Interviewer: The target is a heavy-metal-associated domain-containing protein from Sphingobacterium sp.: MESKELQFKTNLNCAGCVSKVSADLNSVDGIREWHVDTTHADKILTVKSEGVSEEEIIEMIKKKGFRAFGL

The starting antibody Fv, numbered sequentially along each chain, is: VH: EVQLVQSGAEVKKPGESLKISCKGSGYTFTKHFLGWVRQMPGKGLEWMGIIYPRKSNTRYSPSFQGQVTISADKSISTAYLQWSSLKASDTAMYYCARTKGGRREMVFWGQGTLVTVSS VL: DIVMTQSPDSLAVSLGERATINCKSSQSLVASISGRNYLAWYQQKPGQPPKLLIYWASERQSGVPDRFSGSGSGTDFTLTISSLQAEDVAVYYCQQRYDYPYTFGQGTKVEIK

A model of the two together, with the target as the first chain:
Amino acid sequence: MESKELQFKTNLNCAGCVSKVSADLNSVDGIREWHVDTTHADKILTVKSEGVSEEEIIEMIKKKGFRAFGL
Amino acid sequence: EVQLVQSGAEVKKPGESLKISCKGSGYTFTKHFLGWVRQMPGKGLEWMGIIYPRKSNTRYSPSFQGQVTISADKSISTAYLQWSSLKASDTAMYYCARTKGGRREMVFWGQGTLVTVSS
Amino acid sequence: DIVMTQSPDSLAVSLGERATINCKSSQSLVASISGRNYLAWYQQKPGQPPKLLIYWASERQSGVPDRFSGSGSGTDFTLTISSLQAEDVAVYYCQQRYDYPYTFGQGTKVEIK
């Protein structure tokens, strides 16, 4: 079983925005850990993924009204 | 309600095969890793390995690699722990658990399956 | 493998008194991406499966009484029962979930003095 580090450019501009996606990201077993650097210009979301695709993560972010683009 | 229901107790002789089961309900079986834990009589907990049912990916503790087989049948939401040739030292309680790093309310345990191997 | 060492192996505590259990890992459990400590505590009562008490070193699982608390970071962790109740007689295990294999400590038996 192999884990991958995935990074996304996002519009998660603040702690409040991050809190809106937090429960969903934390609910998925294959998302081992994650962090959003809201101080970065591109609001980089970093995910250690074990069996969860970039597309699945992008959809989770989109479902909450935000955007993510795989890097 | 998340439930993990394990198959019943087993009494076996050395050299026999065995397959015990863990049926998951109340959640999407293929979205969650499922682990197996051994507890020998009067001893502590030992992590044996996990499976990701969506892809049938497995990881074993080095102590159990080659000793047991972990598998799943996602069509019936069931995971399995299997021995091809039991030893007396396999006598233990075996738990399945939905275990994974870091998540609130993500660790659920089956009731356990007691396996007794004696001549 | 990450070795988890608990202390003491057993302890006897009077009802209403504080019980303290230590767990030490052979390497840091701090994840580089999330910054969390992947350390969990479990309670196992006689004849029952283990029950999750604490995850991420200090987060109490839903339904766990607030007399249970976890603390520590890196390699040194503590489970505290602030006021021991009769129903808290059990064996307590720490487990690291930082890296495979997800090893347990050897357990600490808590009894009423």
């Amino acid at each position: 079983m192999e884990s991958k580090e995935l990074q996304f450019k996002t519009n998660l501009n603040c702690a409040g925005c991050v809190s809106k996606v937090s429960a969903d990201l934390n609910s998925v077993d294959g998302i081992r850990e994650w962090h959003v650097d809201t101080t970065h210009a591109d609001k980089i979301l970093t995910v250690k993924s074990e069996g969860v695709s970039e597309e699945e993560i992008i959809e989770m972010i989109k479902k909450k009204g935000f955007r993510a683009f795989g890097l | 309600e998340v439930q993990l229901v394990q198959s019943g107790a087993e009494v076996k002789k050395p050299g026999e095969s065995l397959k015990i089961s863990c049926k998951g309900s109340g959640y999407t079986f293929t979205k969650h890793f499922l682990g197996w834990v051994r507890q020998m009589p009067g001893k502590g907990l030992e992590w044996m390995g996990i499976i990701y049912p969506r892809k049938s990916n497995t990881r074993y503790s080095p102590s159990f690699q080659g000793q047991v087989t972990i598998s799943a049948d996602k069509s019936i939401s069931t995971a399995y722990l299997q021995w091809s040739s039991l030893k007396a030292s396999d006598t233990a309680m075996y738990y399945c658990a939905r275990t994974k790093g870091g998540r609130r309310e993500m660790v659920f345990w089956g009731q356990g399956t007691l396996v007794t191997v004696s001549s | 493998d990450i070795v988890m060492t608990q202390s003491p192996d057993s302890l006897a505590v009077s009802l209403g008194e504080r019980a303290t259990i230590n767990c030490k890992s052979s390497q840091s459990l701090v994840a580089s991406i999330s910054g969390r400590n992947y350390l969990a505590w479990y309670q196992q009562k006689p004849g029952q499966p283990p029950k999750l008490l604490i995850y991420w070193a200090s987060e109490r699982q839903s339904g766990v009484p607030d007399r249970f608390s976890g603390s520590g970071s890196g390699t040194d962790f503590t489970l505290t029962i602030s006021s021991l109740q009769a129903e808290d007689v059990a064996v307590y295990y720490c487990q690291q979930r930082y890296d495979y294999p997800y090893t347990f400590g050897q357990g600490t038996k808590v009894e009423i003095k």

Designer: Every structure and binding effect here is computed rather than measured.

Interviewer: The first step is VH K31→L/Y52→S with VL R97→Y/Y102→V. What happens?

Designer: VH Y52 rests against target M1 and G51, and VL Y102 hydrogen-bonds to target R32. VH K31 and VL R97 graze target D29 and R32, respectively. Predicted binding is weaker, with no reliable placement of the antibody. Removing the aromatic rings may contribute, but no substitution is isolated.

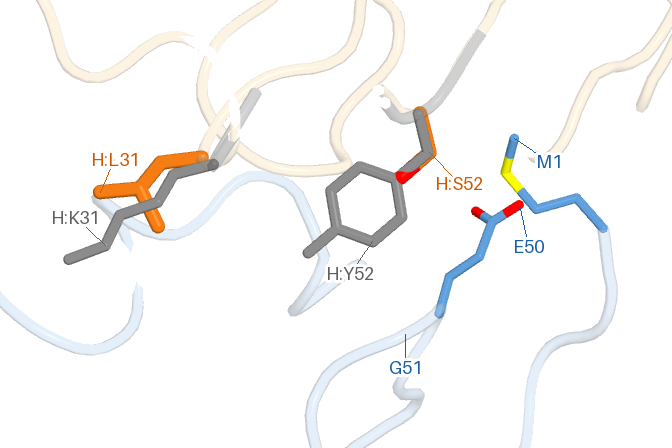
VH Y52→S/K31→L overlaid on the earlier pose near target M1, E50 and G51, with old side chains gray, new ones orange and target residues blue. Here and below, any dashes link polar atoms that lie close in one sampled model; the text follows the consensus of the predictions, so the two can differ.

Interviewer: What about VH R59→Y/K100→M with VL S34→Q?

Designer: VH R59 hydrogen-bonds to the target's M1 backbone, VH K100 brushes target D29, and VL S34 bonds to target E33 through backbone and side chain. The variant scores below the reference, our best design so far and still the starting one. Its docking is too uncertain to show why.

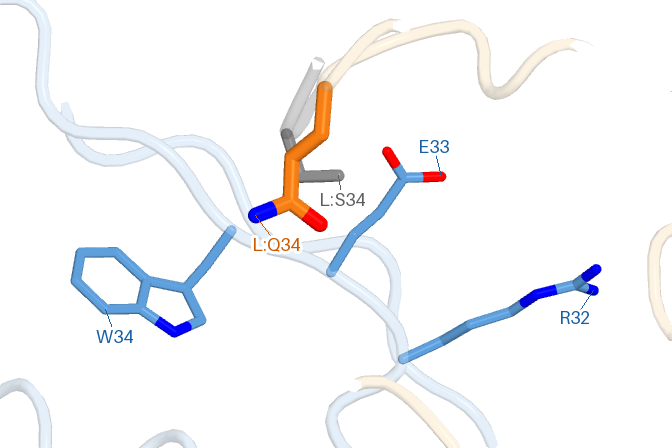
VL S34→Q beside target R32, E33 and W34.

Interviewer: And VH R59→Y/R98→Y/M106→H with VL S34→Y?

Designer: The same bonds to target M1 and E33 are at stake, while VH R98 and M106 have no lasting target contact. This is predicted to impair binding, and the complex is unresolved. Both steps replace VH R59 with tyrosine and enlarge VL S34, so either could be responsible.

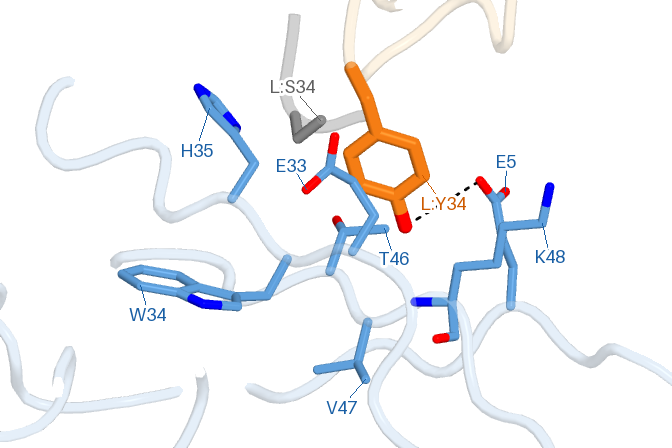
VL S34→Y near target E33, W34, H35 and T46.

Interviewer: Next is VH K31→N with VL I33→S/Y38→N.

Designer: VL I33 nestles against target E5, E33, W34, T46 and K48, its backbone bonding to E33. VL Y38 bonds to the target's R32 backbone, and VH K31 skims target D29. The set is predicted to be harmful and gives no dependable pose. Serine is plausibly too small and polar to cover the strand surface as isoleucine does.

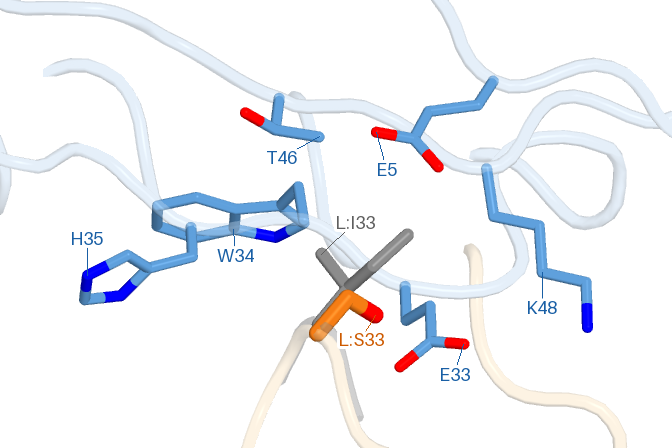
VL I33→S overlaid on the earlier pose, against target E5, E33, W34, T46 and K48.

Interviewer: How does VH F33→Y/K55→R/N57→Q/R103→H fare?

Designer: VH F33 lies against target M1 and G30, with a backbone bond to D29. VH N57 touches target M1, VH K55 grazes target G51, and VH R103 has no regular partner. Together the substitutions are predicted to be harmless, but without a gain the reference stays. The tyrosine keeps those contacts, leans on target D29 and adds a hydrogen bond to target E50. The glutamine still meets target M1.

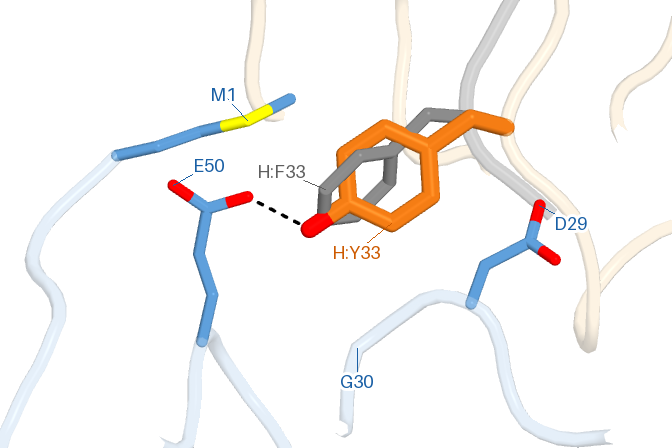
VH F33→Y among target M1, D29, G30 and E50.

Interviewer: What about VL Y100→F/Y102→F?

Designer: These tyrosines hydrogen-bond to target E50 and R32, respectively. Predicted binding is weaker, and the pose becomes uncertain. Phenylalanine lacks only the hydroxyl, so at least one hydroxyl probably matters in this design.

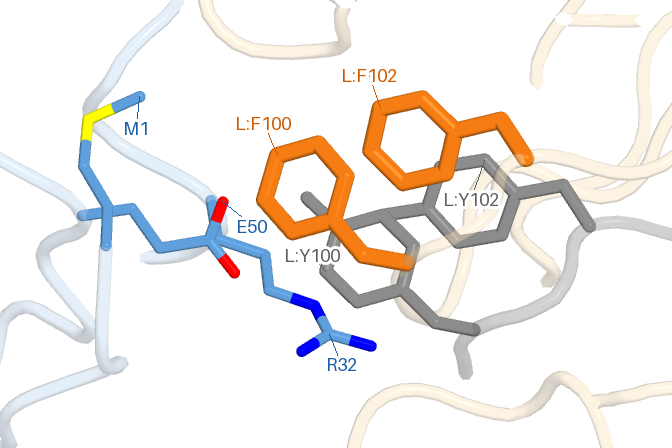
VL Y100→F/Y102→F near target M1, R32 and E50.

Interviewer: And VH F33→S/I50→V with VL A31→P/Y98→F?

Designer: VH F33 and I50 both touch target M1, while VL A31 and Y98 only brush target E33 and R32. It scores below the reference, without a trustworthy structure. Shrinking both VH side chains may strip the methionine of hydrophobic cover, though proline could also distort CDR-L1.

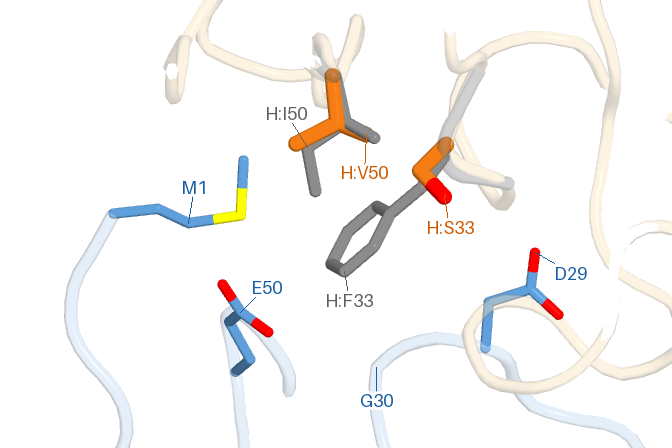
VH F33→S/I50→V overlaid on the earlier pose, by target M1, D29, G30 and E50.

Interviewer: Next comes VH F33→Y/K100→N with VL A31→Y/I33→F.

Designer: Both VH residues sit by target D29, VL A31 skims target E33, and VL I33 covers the target's strands. The combination is predicted to impair binding, and no clear pose emerges. VH F33→Y is tolerated in an earlier step, so suspicion falls elsewhere, perhaps on bulky rings crowding CDR-L1.

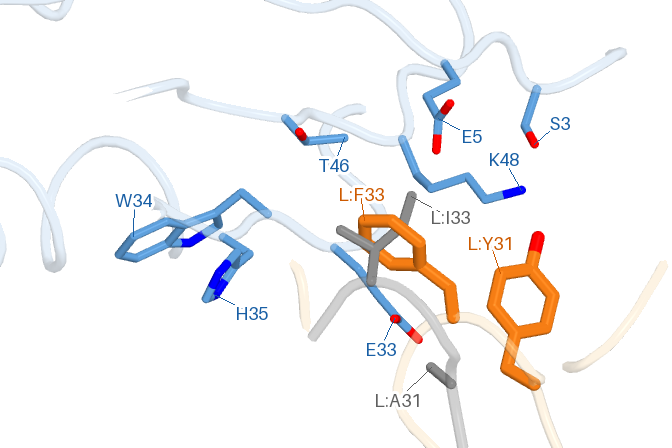
VL I33→F/A31→Y near target E5, E33, W34, T46 and K48.

Interviewer: What does VH G102→I with VL A31→G do?

Designer: VH G102, in CDR-H3, has no persistent target contact, and VL A31 grazes target E33. Predicted binding is stronger, making this the new reference. The isoleucine settles against target N26, I31, R32 and E33, and its backbone hydrogen-bonds to that of N26. VL G31 remains marginal, and VH Y52 leaves target G51. The isoleucine probably helps by burying unused surface, although the two substitutions are not separated.

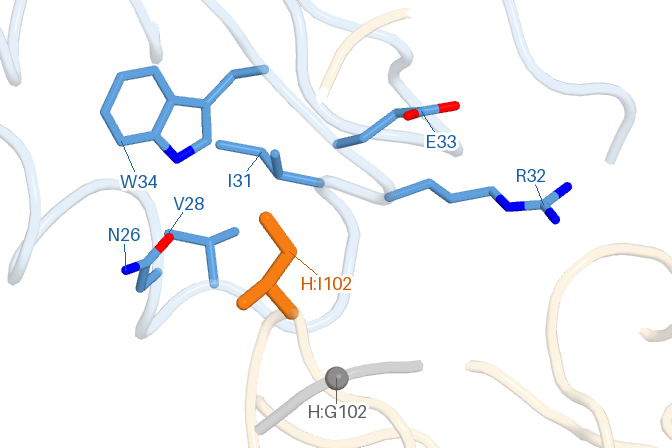
VH G102→I by target N26, I31, R32 and E33, with the old binder overlaid on the new pose.

Interviewer: From there, what about VH F33→Y/K100→N/R104→S with VL I33→F?

Designer: VH R104 now forms a salt bridge with target E50, bonds to the D29 backbone and lies along R32 despite their like charges. VH F33 touches target D29, G30 and E50, VH K100 brushes target D29, and VL I33 still covers the strands. The variant scores far below the reference and cannot be placed reliably. Losing the arginine's network or swapping a branched isoleucine for a flat ring could explain it.

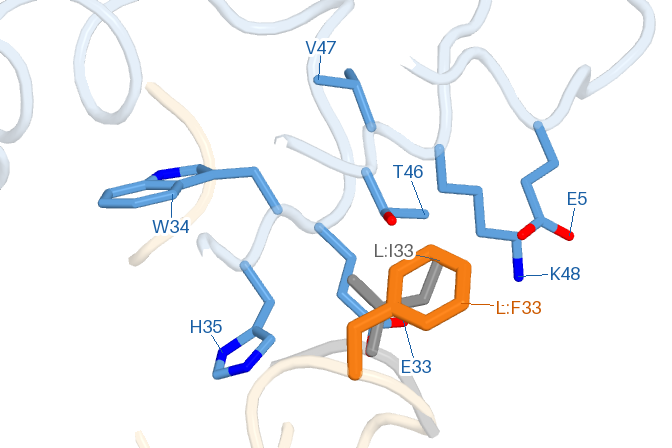
VL I33→F near target E5, E33, W34, H35, T46 and K48.

Interviewer: And VL Y98→F/Y100→F?

Designer: VL Y98 bonds to target R32 through its backbone, and VL Y100 touches and hydrogen-bonds to target E50. The pair is predicted to be harmful. VL F98 keeps its backbone bond, whereas VL F100 loses steady contact. That points to the VL Y100 hydroxyl, a good donor for a carboxylate, and agrees with the earlier phenylalanine pair.

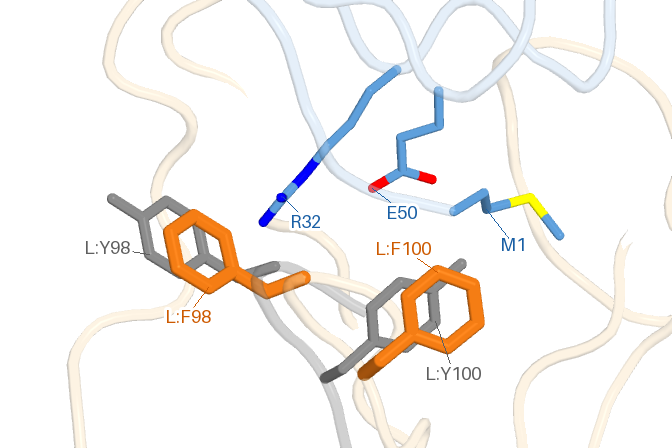
VL Y98→F/Y100→F beside target M1, R32 and E50.

Interviewer: Next is VH R59→Y/I102→L/R104→D with VL Y38→N.

Designer: VH R59 and VL Y38 bond to the target backbone at M1 and R32. VH I102 fills the patch by target N26, and VH R104 pairs with target E50. Predicted binding is much weaker, with no credible pose. Aspartate would plausibly repel target D29 and E50, but the other substitutions may share the blame.

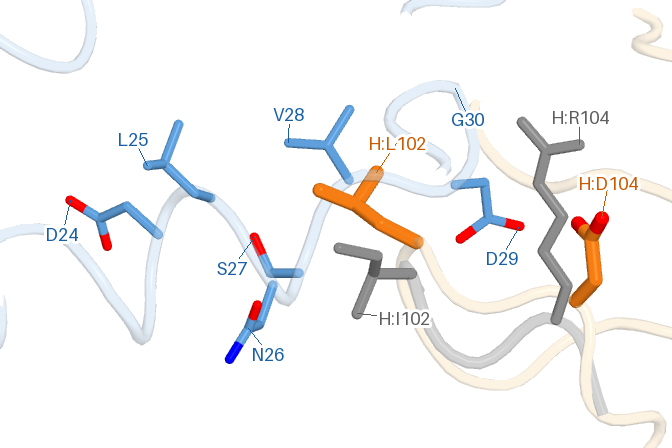
VH I102→L/R104→D overlaid on the earlier pose, along target D24 to G30.

Interviewer: How about VH K31→S/E105→A with VL S32→K/Y102→D?

Designer: VH K31 grazes target D29, VL S32 grazes target E33, and VL Y102 by now only skims target R32. VH E105 has no stable contact. This step is predicted to improve binding and is carried forward. VL K32 gains a backbone bond to target E33, yet VH R104 loses its bonds to target D29 and E50. Lysine may suit the acidic neighborhood, but the contacts do not fully explain the gain.

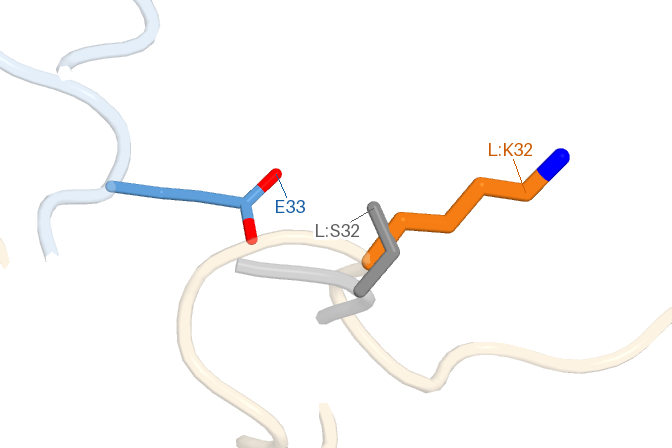
VL S32→K beside target E33.

Interviewer: What happens with VH R103→H/M106→F and VL Y38→A?

Designer: Neither VH residue holds the target, while VL Y38 bonds to the target's R32 backbone and touches E33. The variant scores above the reference and replaces it. None of the new residues makes lasting target contact. VH R104 regains its salt bridge to target E50, but VH F33 loses its D29 bond and E50 contact, and VL Y98 its bond to target R32. The benefit may be indirect, through loop shape, and cannot be assigned to one substitution.

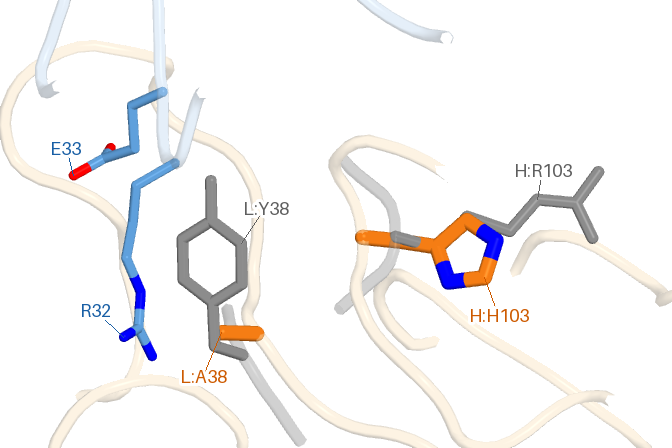
VL Y38→A and VH R103→H with target R32 and E33.

Interviewer: And VH K55→R/R59→N with VL S34→N?

Designer: VH K55 and R59 lightly touch target G51 and M1 at this point, and VL S34 still bonds to target E33. Predicted binding is essentially unchanged, so the reference stays. VH R55 adds a salt bridge to target E56 and a bond to the G51 backbone, and VL Y98 recovers its bond to target R32. VL N34 keeps its backbone bond but lacks the side-chain one. Gains and losses may cancel.

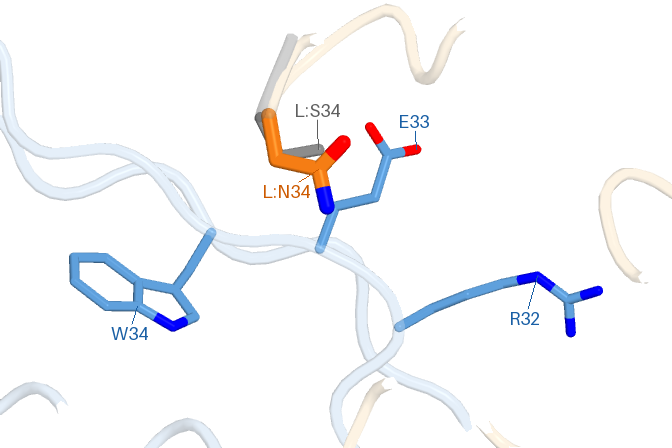
VL S34→N beside target R32, E33 and W34.

Interviewer: What about VH G101→Y with VL S34→T/G35→A?

Designer: The VH G101 backbone bonds to target D29, while VL S34 holds target E33 and VL G35 grazes it. This is predicted to impair binding severely. The VL contacts survive, but VH Y101 trades its bond for contact with target N26, and VH I102 loses its N26 bond and its hold on target I31 and E33. Gains at VH F33, K55 and R59 do not compensate. The large ring probably pushes CDR-H3 out of position.

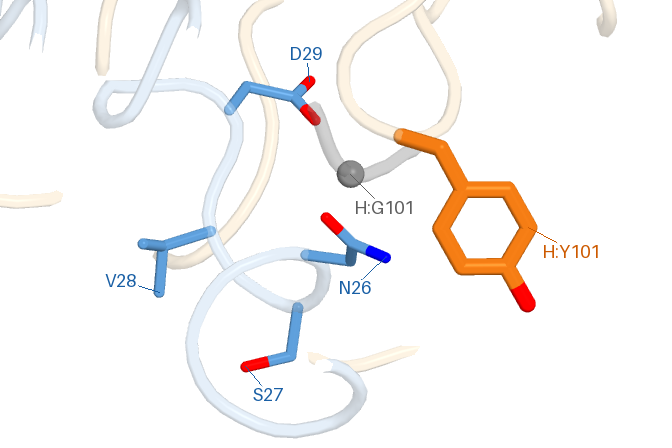
VH G101→Y near target N26, S27, V28 and D29.

Interviewer: And VH S31→K/I102→G/A105→E with VL K32→S?

Designer: These all restore starting residues. VH I102 covers target N26 and I31 to E33, VL K32 bonds to target E33, VH S31 brushes target D29, and VH A105 has no regular partner. The variant scores far below the reference, with its placement unresolved. That fits an important role for the isoleucine, though four reversions come together.

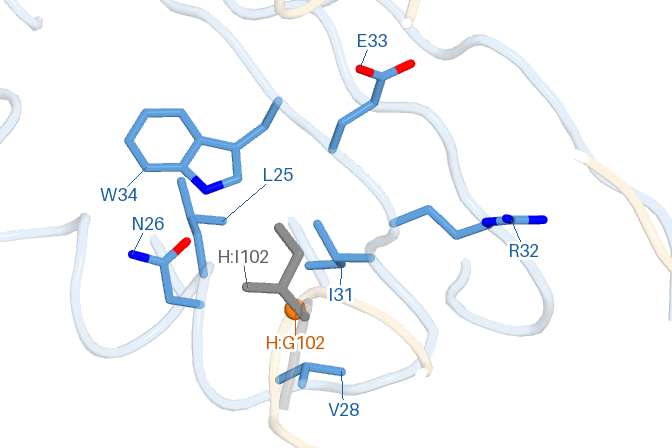
VH I102→G by target N26, I31, R32 and E33.

Interviewer: Which design is best overall?

Designer: The standing reference, which scores far above the start and has a confidently predicted interface. It carries VH K31→S/G102→I/R103→H/E105→A/M106→F and VL A31→G/S32→K/Y38→A/Y102→D.

Its sequence is: VH: EVQLVQSGAEVKKPGESLKISCKGSGYTFTSHFLGWVRQMPGKGLEWMGIIYPRKSNTRYSPSFQGQVTISADKSISTAYLQWSSLKASDTAMYYCARTKGIHRAFVFWGQGTLVTVSS VL: DIVMTQSPDSLAVSLGERATINCKSSQSLVGKISGRNALAWYQQKPGQPPKLLIYWASERQSGVPDRFSGSGSGTDFTLTISSLQAEDVAVYYCQQRYDYPDTFGQGTKVEIK

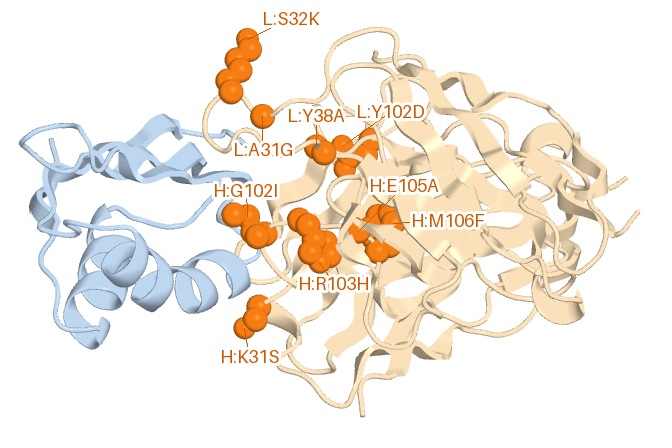
The final complex, with the target pale blue, the binder pale orange and side chains that differ from the start as orange spheres.

Interviewer: So what does this target want from a binder?

Designer: The predictions favor two branched hydrophobic anchors: VH I102 against target N26 and I31 to E33, and VL I33 across the strands around target W34 and T46. They also favor hydrogen-bond donors and positive charges at the target's acidic residues. Target D29 takes VH H32, T99 and the G101 backbone. Target E33 takes the backbone of VL K32 to S34, plus that serine's hydroxyl. Target E50 takes VH R104 and the VL Y100 hydroxyl, and target E56 pairs with VH R54. An aromatic ring at VH 33, alongside VH I50, covers target M1.

Not every starting bond is needed, since the best design does without the tyrosines at VL 38 and 102. Because substitutions come in groups, the warnings are inferences, but the predictions favor avoiding bulk at VH 101, a ring or a small polar residue at VL 33, large side chains at VL 34, and the loss of VH I102, VH R104 or the VL Y100 hydroxyl.